A nanobody against an S24 family peptidase

The surface covered by this nanobody lay mostly on the beta strands of an S24 family peptidase from Hyphomicrobiales, and ran out to the end of the chain shown, which may be just one domain of the protein. It was a largely nonpolar patch, with small and aromatic side chains and a few charged ones among them. All structures and binding outcomes here were predicted by computer, and none was measured.

Target sequence: MPEWMLSRMGVRAPHVAAFPSQGDSMTPTINDGDVVFVDTRHRVPSPPGIYALADEFGGVIVKRLEVTSRPGEETITVRISSDNPRHLDRELTLEEITIVGRYIGRFTI

Starting nanobody: QVQLVESGGGLVQAGGSLRLSCAASGRTLSDYLVGWFRQAPGKEREFVAAIVVSIDYTYYADSVKGRFTISRDNAKNTVYLQMNSLKPEDTAVYYCAADKISSDFSGEYEFAYWGQGTQVTVSS

The predicted pose of the binder on its target:
Amino acid sequence: MPEWMLSRMGVRAPHVAAFPSQGDSMTPTINDGDVVFVDTRHRVPSPPGIYALADEFGGVIVKRLEVTSRPGEETITVRISSDNPRHLDRELTLEEITIVGRYIGRFTI
Amino acid sequence: QVQLVESGGGLVQAGGSLRLSCAASGRTLSDYLVGWFRQAPGKEREFVAAIVVSIDYTYYADSVKGRFTISRDNAKNTVYLQMNSLKPEDTAVYYCAADKISSDFSGEYEFAYWGQGTQVTVSS
Repeated sequence: MPEWMLSRMGVRAPHVAAFPSQGDSMTPTINDGDVVFVDTRHRVPSPPGIYALADEFGGVIVKRLEVTSRPGEETITVRISSDNPRHLDRELTLEEITIVGRYIGRFTI
Repeated sequence: QVQLVESGGGLVQAGGSLRLSCAASGRTLSDYLVGWFRQAPGKEREFVAAIVVSIDYTYYADSVKGRFTISRDNAKNTVYLQMNSLKPEDTAVYYCAADKISSDFSGEYEFAYWGQGTQVTVSS
């Protein structure tokens, strides 16, 4: 997007969102109550890493994503895992998930 | 590199107010996480408040919620801490600190840049 267009919209790059983490699913990488930052321009699950996902009820969750399908396959599949081993992994198609952004750090209060 | 200079500290009676300023030079703060920390003699430095400058997202330590407000003035490249209803336990050196938010980072922001500090003394 051209810089002049961003200025006119009143939006400044970079496109960063921040929100408090809730729960322990990414412990010890991200702890309950940490402020999590995401790059909202990066909404594809590549490279492997941590991403924010929208849930069904308007909330945001943070998970580790890794594409599991081979290049060129018709259906793209993604492993969704928690860094806390007490939480189960899932595998879903790319169409079944909504990526809000790529994790770009935290601040622990 | 960004340089940070705090000002606005001083002596104030309990119940009073002060406004601290953190003026930045070298870089604009637009891509920065900016925080206020404080340290009383013999105590560890503690978090007070922070702002994500680009989106005006603020958060506070429990001990100051409702009394302190962090804000920004992008035209002046400055972050403020408005401190109201001051208590003797707020007495400390207050530090402004900043770290750049980067899309190629995935760790903990631990504040790379620090000001020299400004003394706040709240008398009973």

Residues are numbered sequentially along each chain, with no antibody numbering scheme. At the start, the binder's CDR3 loop lay along target residues Y103 to T108, and its CDR2 loop reached target A17, A18 and V35. The rings of target F37 and F107 met nonpolar side chains from the CDR loops, with framework residues also covering F107. Each trial made one or more substitutions in the running best, initially the starting nanobody.

The first trial made Y109W, in CDR3, and the resulting complex was predicted to bind less tightly than the running best. Binder Y109 had packed against target F37, I104, G105 and R106, hydrogen bonding to the backbone of I104 and pairing its own backbone with that of R106. The variant could not be placed reliably on the target. Tryptophan is bulkier and lacks the tyrosine hydroxyl, so it probably suited this close fit poorly.

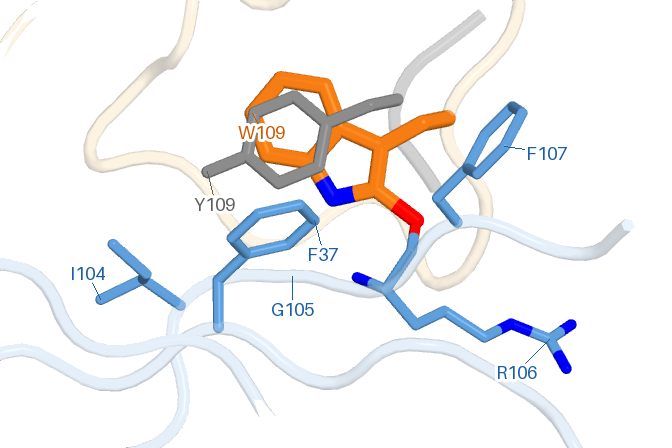
Y109W beside target F37 and I104 to F107, with the old side chain gray, the new one orange and target residues blue. Throughout, dashed lines are the polar contacts of just the one model drawn; the text goes by what most predictions agree on, which may be fewer bonds.

The I101D variant, also changed in CDR3, was a weaker predicted binder than the running best. The isoleucine had rested on target V16 and F37, and with aspartate no dependable binding position emerged. Burying a charge against valine and phenylalanine means giving up water with no partner in return, which likely accounted for the loss.

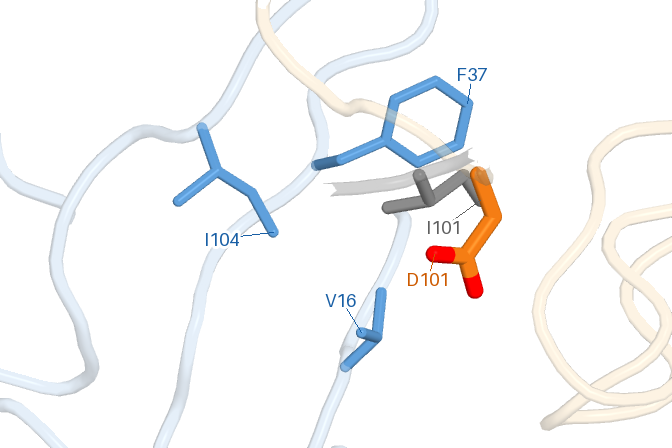
I101D near target V16, F37 and I104, with the variant overlaid on the earlier pose.

The third trial combined S54A in CDR2 with F105L, G107W and E108D in CDR3. Their joint effect was to reduce predicted binding. Binder S54 had made no lasting contact, but F105 had lain on target G105, G107 had shared a backbone hydrogen bond with target R106, and E108 had formed a salt bridge to R106 and a hydrogen bond to target T108. The variant's placement was uncertain. A large ring might have crowded the backbone pairing, and a shorter acid might have fallen short of its partners, but no single substitution could be blamed.

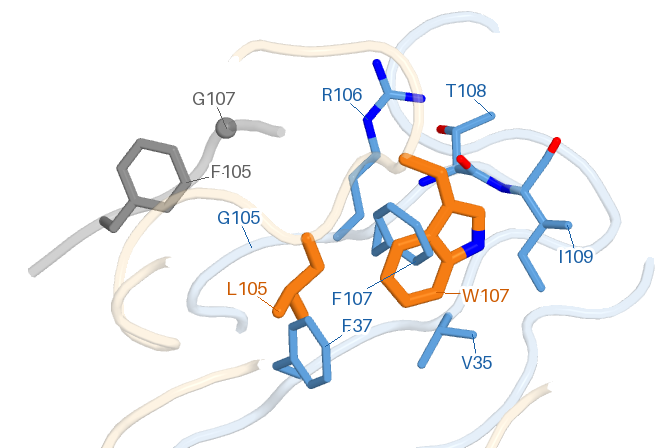
F105L and G107W overlaid on the earlier pose, with target V35, F37 and G105 to I109.

Y57W in CDR2 came next, together with S103G, S106H and F111L in CDR3, and this complex was modelled as less tight than the running best. Binder Y57 had packed on target A18, S106 on target Y103 and F111 on target F107, while S103 had only grazed target D39 and I104. With no trustworthy structure for the variant, the four effects could not be separated.

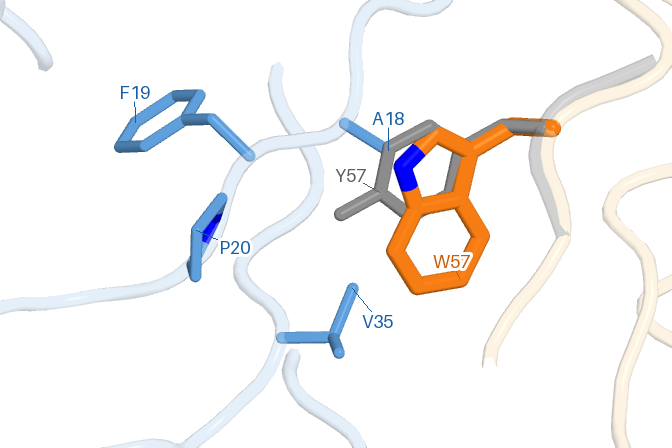
Y57W near target A18, F19, P20 and V35, overlaid on the earlier pose.

The F111I variant, altered late in CDR3, was about the same as the running best in predicted binding. The phenylalanine had met target F107 ring to ring, whereas the isoleucine kept no steady contact and the binder sat in a different pose. Because the binder had moved, this was weak evidence that the ring was dispensable. F111 was retained.

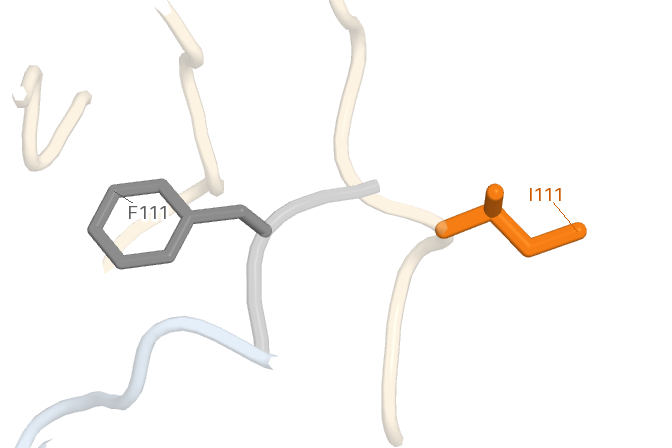
F111I with the old binder overlaid on the new pose, and no target residue near enough to draw.

What F105M did in CDR3 was reduce predicted binding. The binder's ring had lain over target G105, and the methionine variant found no convincing placement. Glycine has no side chain to cover its backbone, and a flat ring probably rested there better than a flexible chain could.

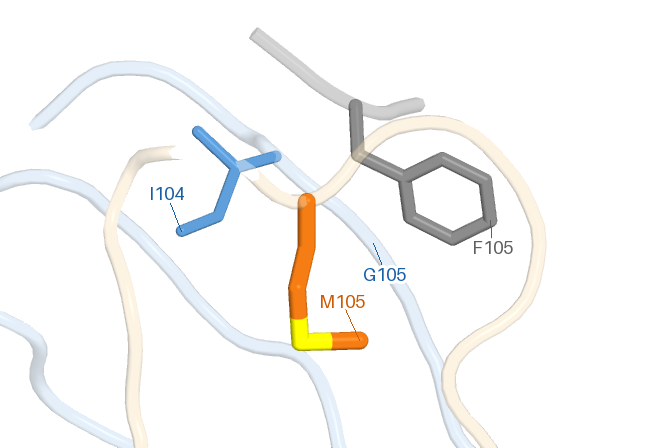
F105M beside target I104 and G105.

With V52P in CDR2, the complex was predicted to bind less tightly than the running best. The valine had packed against target F37, and the variant's position on the target was unresolved. Proline is also nonpolar, but it restricts the backbone and removes an amide hydrogen, so it may have distorted the base of the loop.

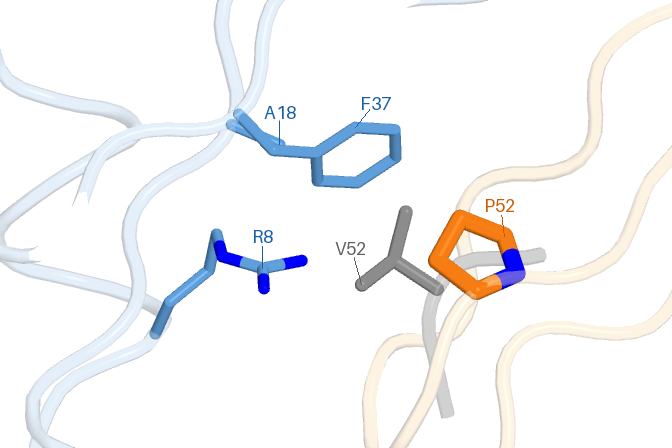
V52P with target R8, A18 and F37.

The I55T variant, further along CDR2, was much like the running best in computed binding. Isoleucine had packed on target A17, while the smaller, more polar threonine only brushed target V16. Packing of binder Y59 on target F107 and of binder Y109 on target R106 also dropped away. These contacts seemed to matter little, but with nothing gained, I55 stayed.

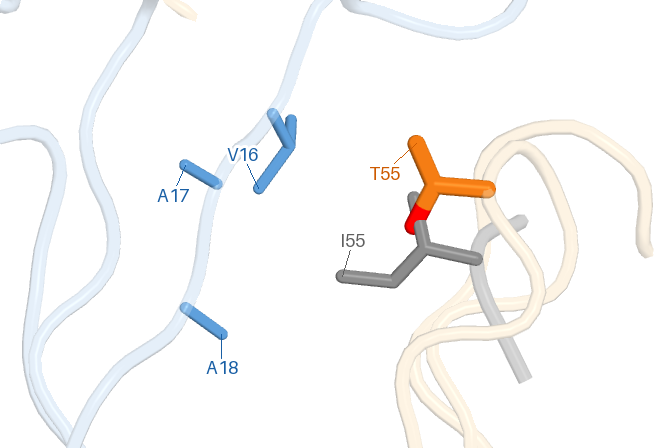
I55T beside target V16, A17 and A18.

The ninth trial made Y57W alone, and it boosted predicted binding. Tyrosine had packed on target A18, and tryptophan reached both A18 and V35. The broader ring presumably covered more of this nonpolar patch, enough to outweigh the lost packing of binder I55 on target A17 and binder Y59 on target F107. This variant became the running best. The same substitution had been part of the weaker fourth variant, a reminder that a combination can hide a useful change.

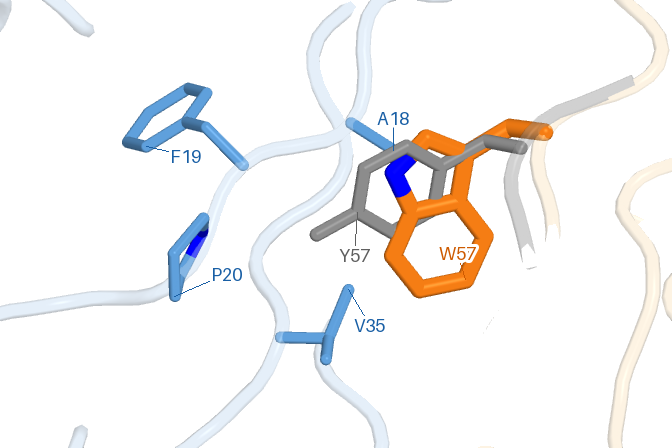
Y57W with target A18, F19, P20 and V35.

After S106D in CDR3, the complex was predicted to bind more tightly than the running best. Serine and aspartate both packed on target Y103, and no new hydrogen bond or salt bridge appeared, so the contacts did not explain the gain. D106 was carried forward alongside W57.

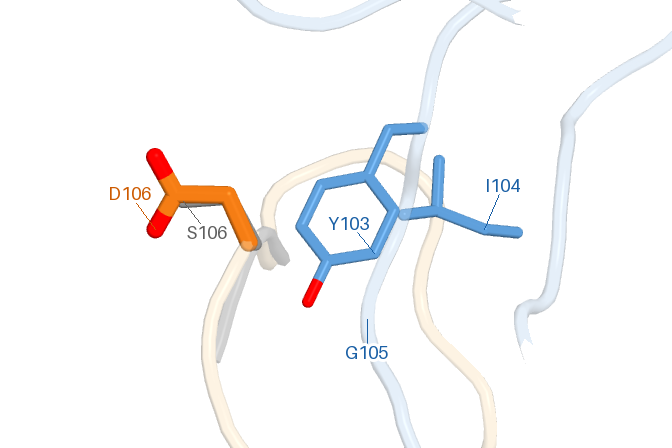
S106D beside target Y103, I104 and G105.

The next variant carried I55F, W57Y and Y59R in CDR2 and S103I in CDR3, and was a far weaker predicted binder than the running best. Binder I55 and S103 had been in only glancing contact, but W57 had covered target A18 and V35, and Y59 had packed on target V35 and I109. No reliable pose remained. Undoing the tryptophan and bringing a charge to nonpolar residues were both plausible causes, though this trial isolated neither.

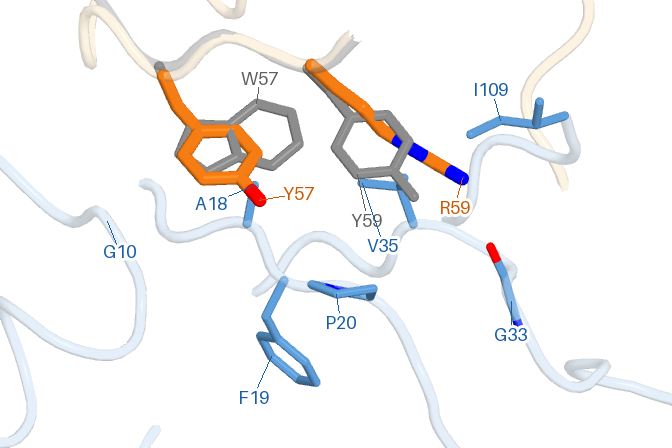
Y59R and W57Y overlaid on the earlier pose, with target residues including A18, V35 and I109.

What S102R did in CDR3 was improve predicted binding. Like the serine before it, the arginine made only a faint contact with target I104, leaving the improvement without an evident structural cause. R102 joined the running best.

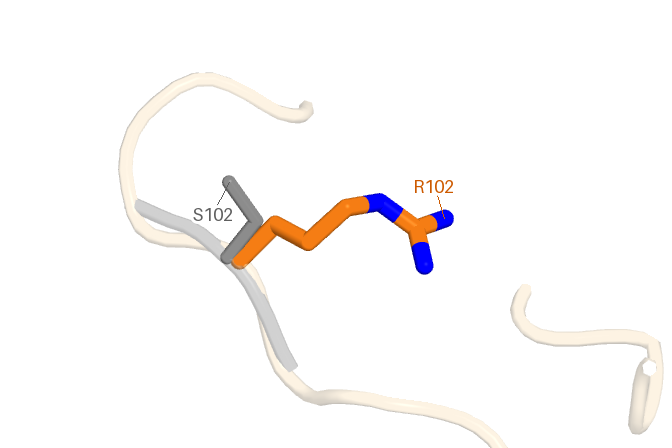
S102R, with no target residue close enough to be drawn.

L33M in CDR1 was then combined with R102K, F105V and E108V in CDR3, giving a complex expected to bind far less tightly than the running best. Binder L33 had touched both target F37 and F107, and E108 had held its salt bridge and hydrogen bond to target R106 and T108. Binder R102 and, by now, F105 only skimmed the surface. The variant had no well-defined placement. Valine could not have supplied the glutamate's polar bonds, but any of the four substitutions might have contributed.

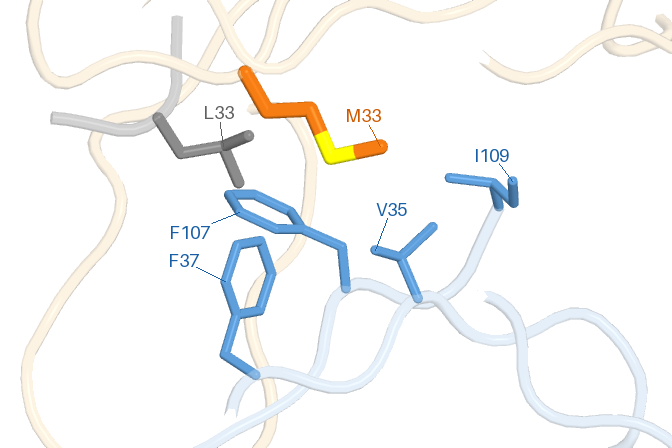
L33M with target V35, F37, F107 and I109.

The Y109T variant, changed in CDR3, was a much weaker predicted binder than the running best. The tyrosine had still been packed between target F37 and the I104 to R106 stretch, with its hydrogen bonds intact, and the variant could not be positioned with confidence. Threonine has a hydroxyl but neither the ring nor the reach. Together with Y109W, this suggested a site closely matched to tyrosine in size and bonding.

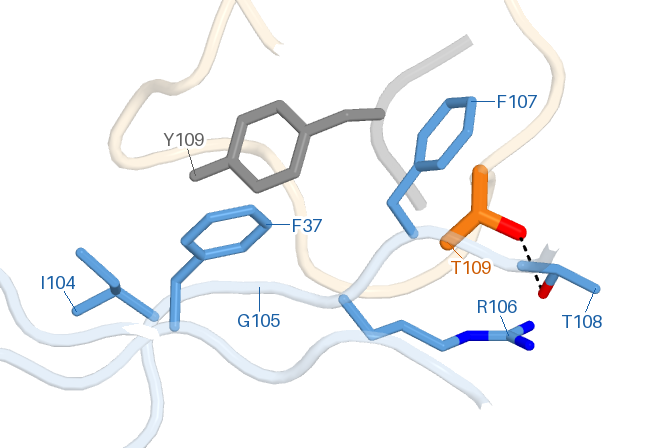
Y109T beside target F37 and I104 to T108.

The effect of F105I in CDR3 was to reduce predicted binding sharply. Binder F105 had been only lightly in touch with target Y103, I104 and G105, yet the variant lost any dependable pose. Such slight contacts did not explain so large a drop. Since methionine had also fared worse, the ring itself seemed to matter, perhaps by supporting the loop's shape.

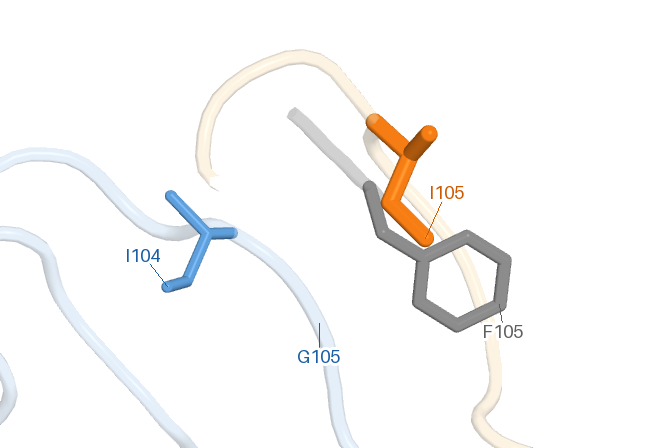
F105I beside target I104 and G105.

The sixteenth trial combined Y32F in CDR1, Y59I in CDR2, and S103Q and F105Y in CDR3, and the complex was predicted to bind more tightly than the running best. Binder position 32 had no steady contact before or after. I59 kept the tyrosine's packing on target V35 and I109, a natural match for an aliphatic side chain, and Y105 skimmed the same residues as F105. The longer Q103 packed on target D39, which serine had only grazed. That was the clearest change in contacts, but it was not tested alone. All four substitutions were kept.

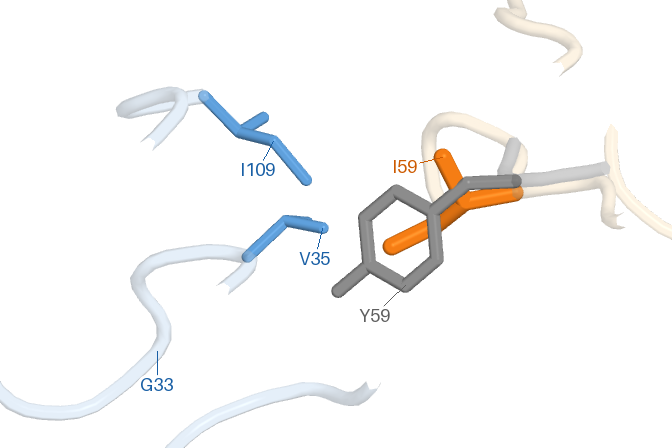
Y59I with target G33, V35 and I109.

The Y105F variant, which restored the earlier CDR3 residue, was essentially no different from the running best in predicted binding. Both rings brushed target Y103, I104 and G105. The hydroxyl therefore seemed to add little, and the preceding gain probably came from among the other three substitutions. Y105 stayed.

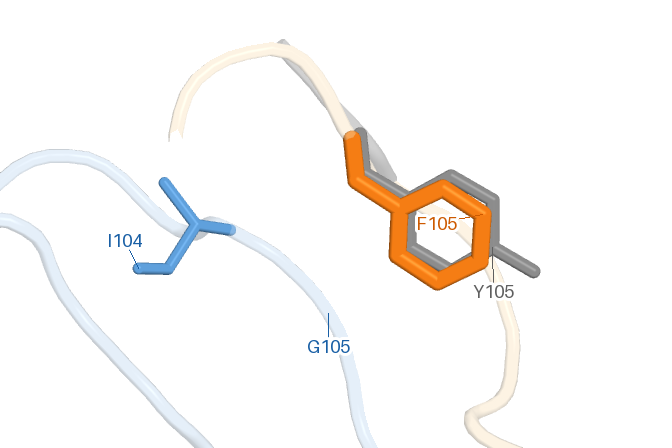
Y105F beside target I104 and G105.

The best design overall came from the sixteenth trial and carried Y32F, Y57W, Y59I, S102R, S103Q, F105Y and S106D. It was predicted to bind far better than the starting nanobody, although its modelled interface was only moderately certain. In that model, binder W57 also hydrogen bonded to the backbone of target A18, and binder I55 packed on target P14.

Final nanobody: QVQLVESGGGLVQAGGSLRLSCAASGRTLSDFLVGWFRQAPGKEREFVAAIVVSIDWTIYADSVKGRFTISRDNAKNTVYLQMNSLKPEDTAVYYCAADKIRQDYDGEYEFAYWGQGTQVTVSS

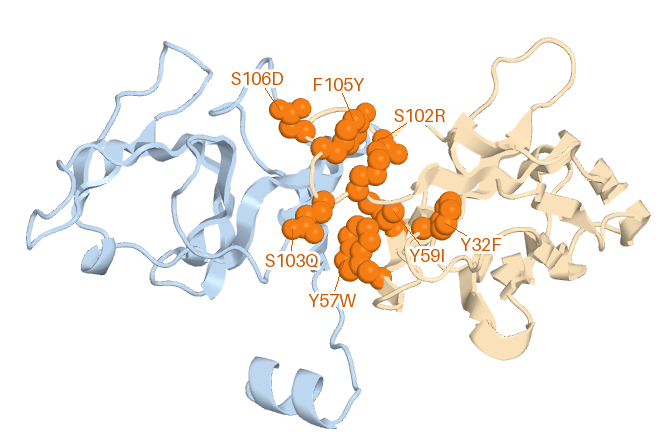
The whole final complex, with the target pale blue, the binder pale orange and the side chains that differ from the start as orange spheres.

Taken together, the predictions favored nonpolar cover for target F37 and F107, supplied by binder L33, V52 and I101, framework F37 and F47, and F111. They favored tryptophan at binder 57 over target A18 and V35, and accepted tyrosine or isoleucine at 59 against target V35 and I109. Along the target's I104 to T108 stretch, they favored tyrosine at binder 109 and an aromatic ring, phenylalanine or tyrosine, at 105. Binder G107 and E108 supplied backbone pairing and a salt bridge to target R106, and were changed only within combinations that fared worse. Arginine at binder 102 and aspartate at 106 each helped for reasons the contacts did not reveal, while position 55 tolerated threonine. The predictions counted against a charge at binder 101, proline at 52, a non-aromatic side chain at 105, and either a bulkier or a much smaller residue at 109.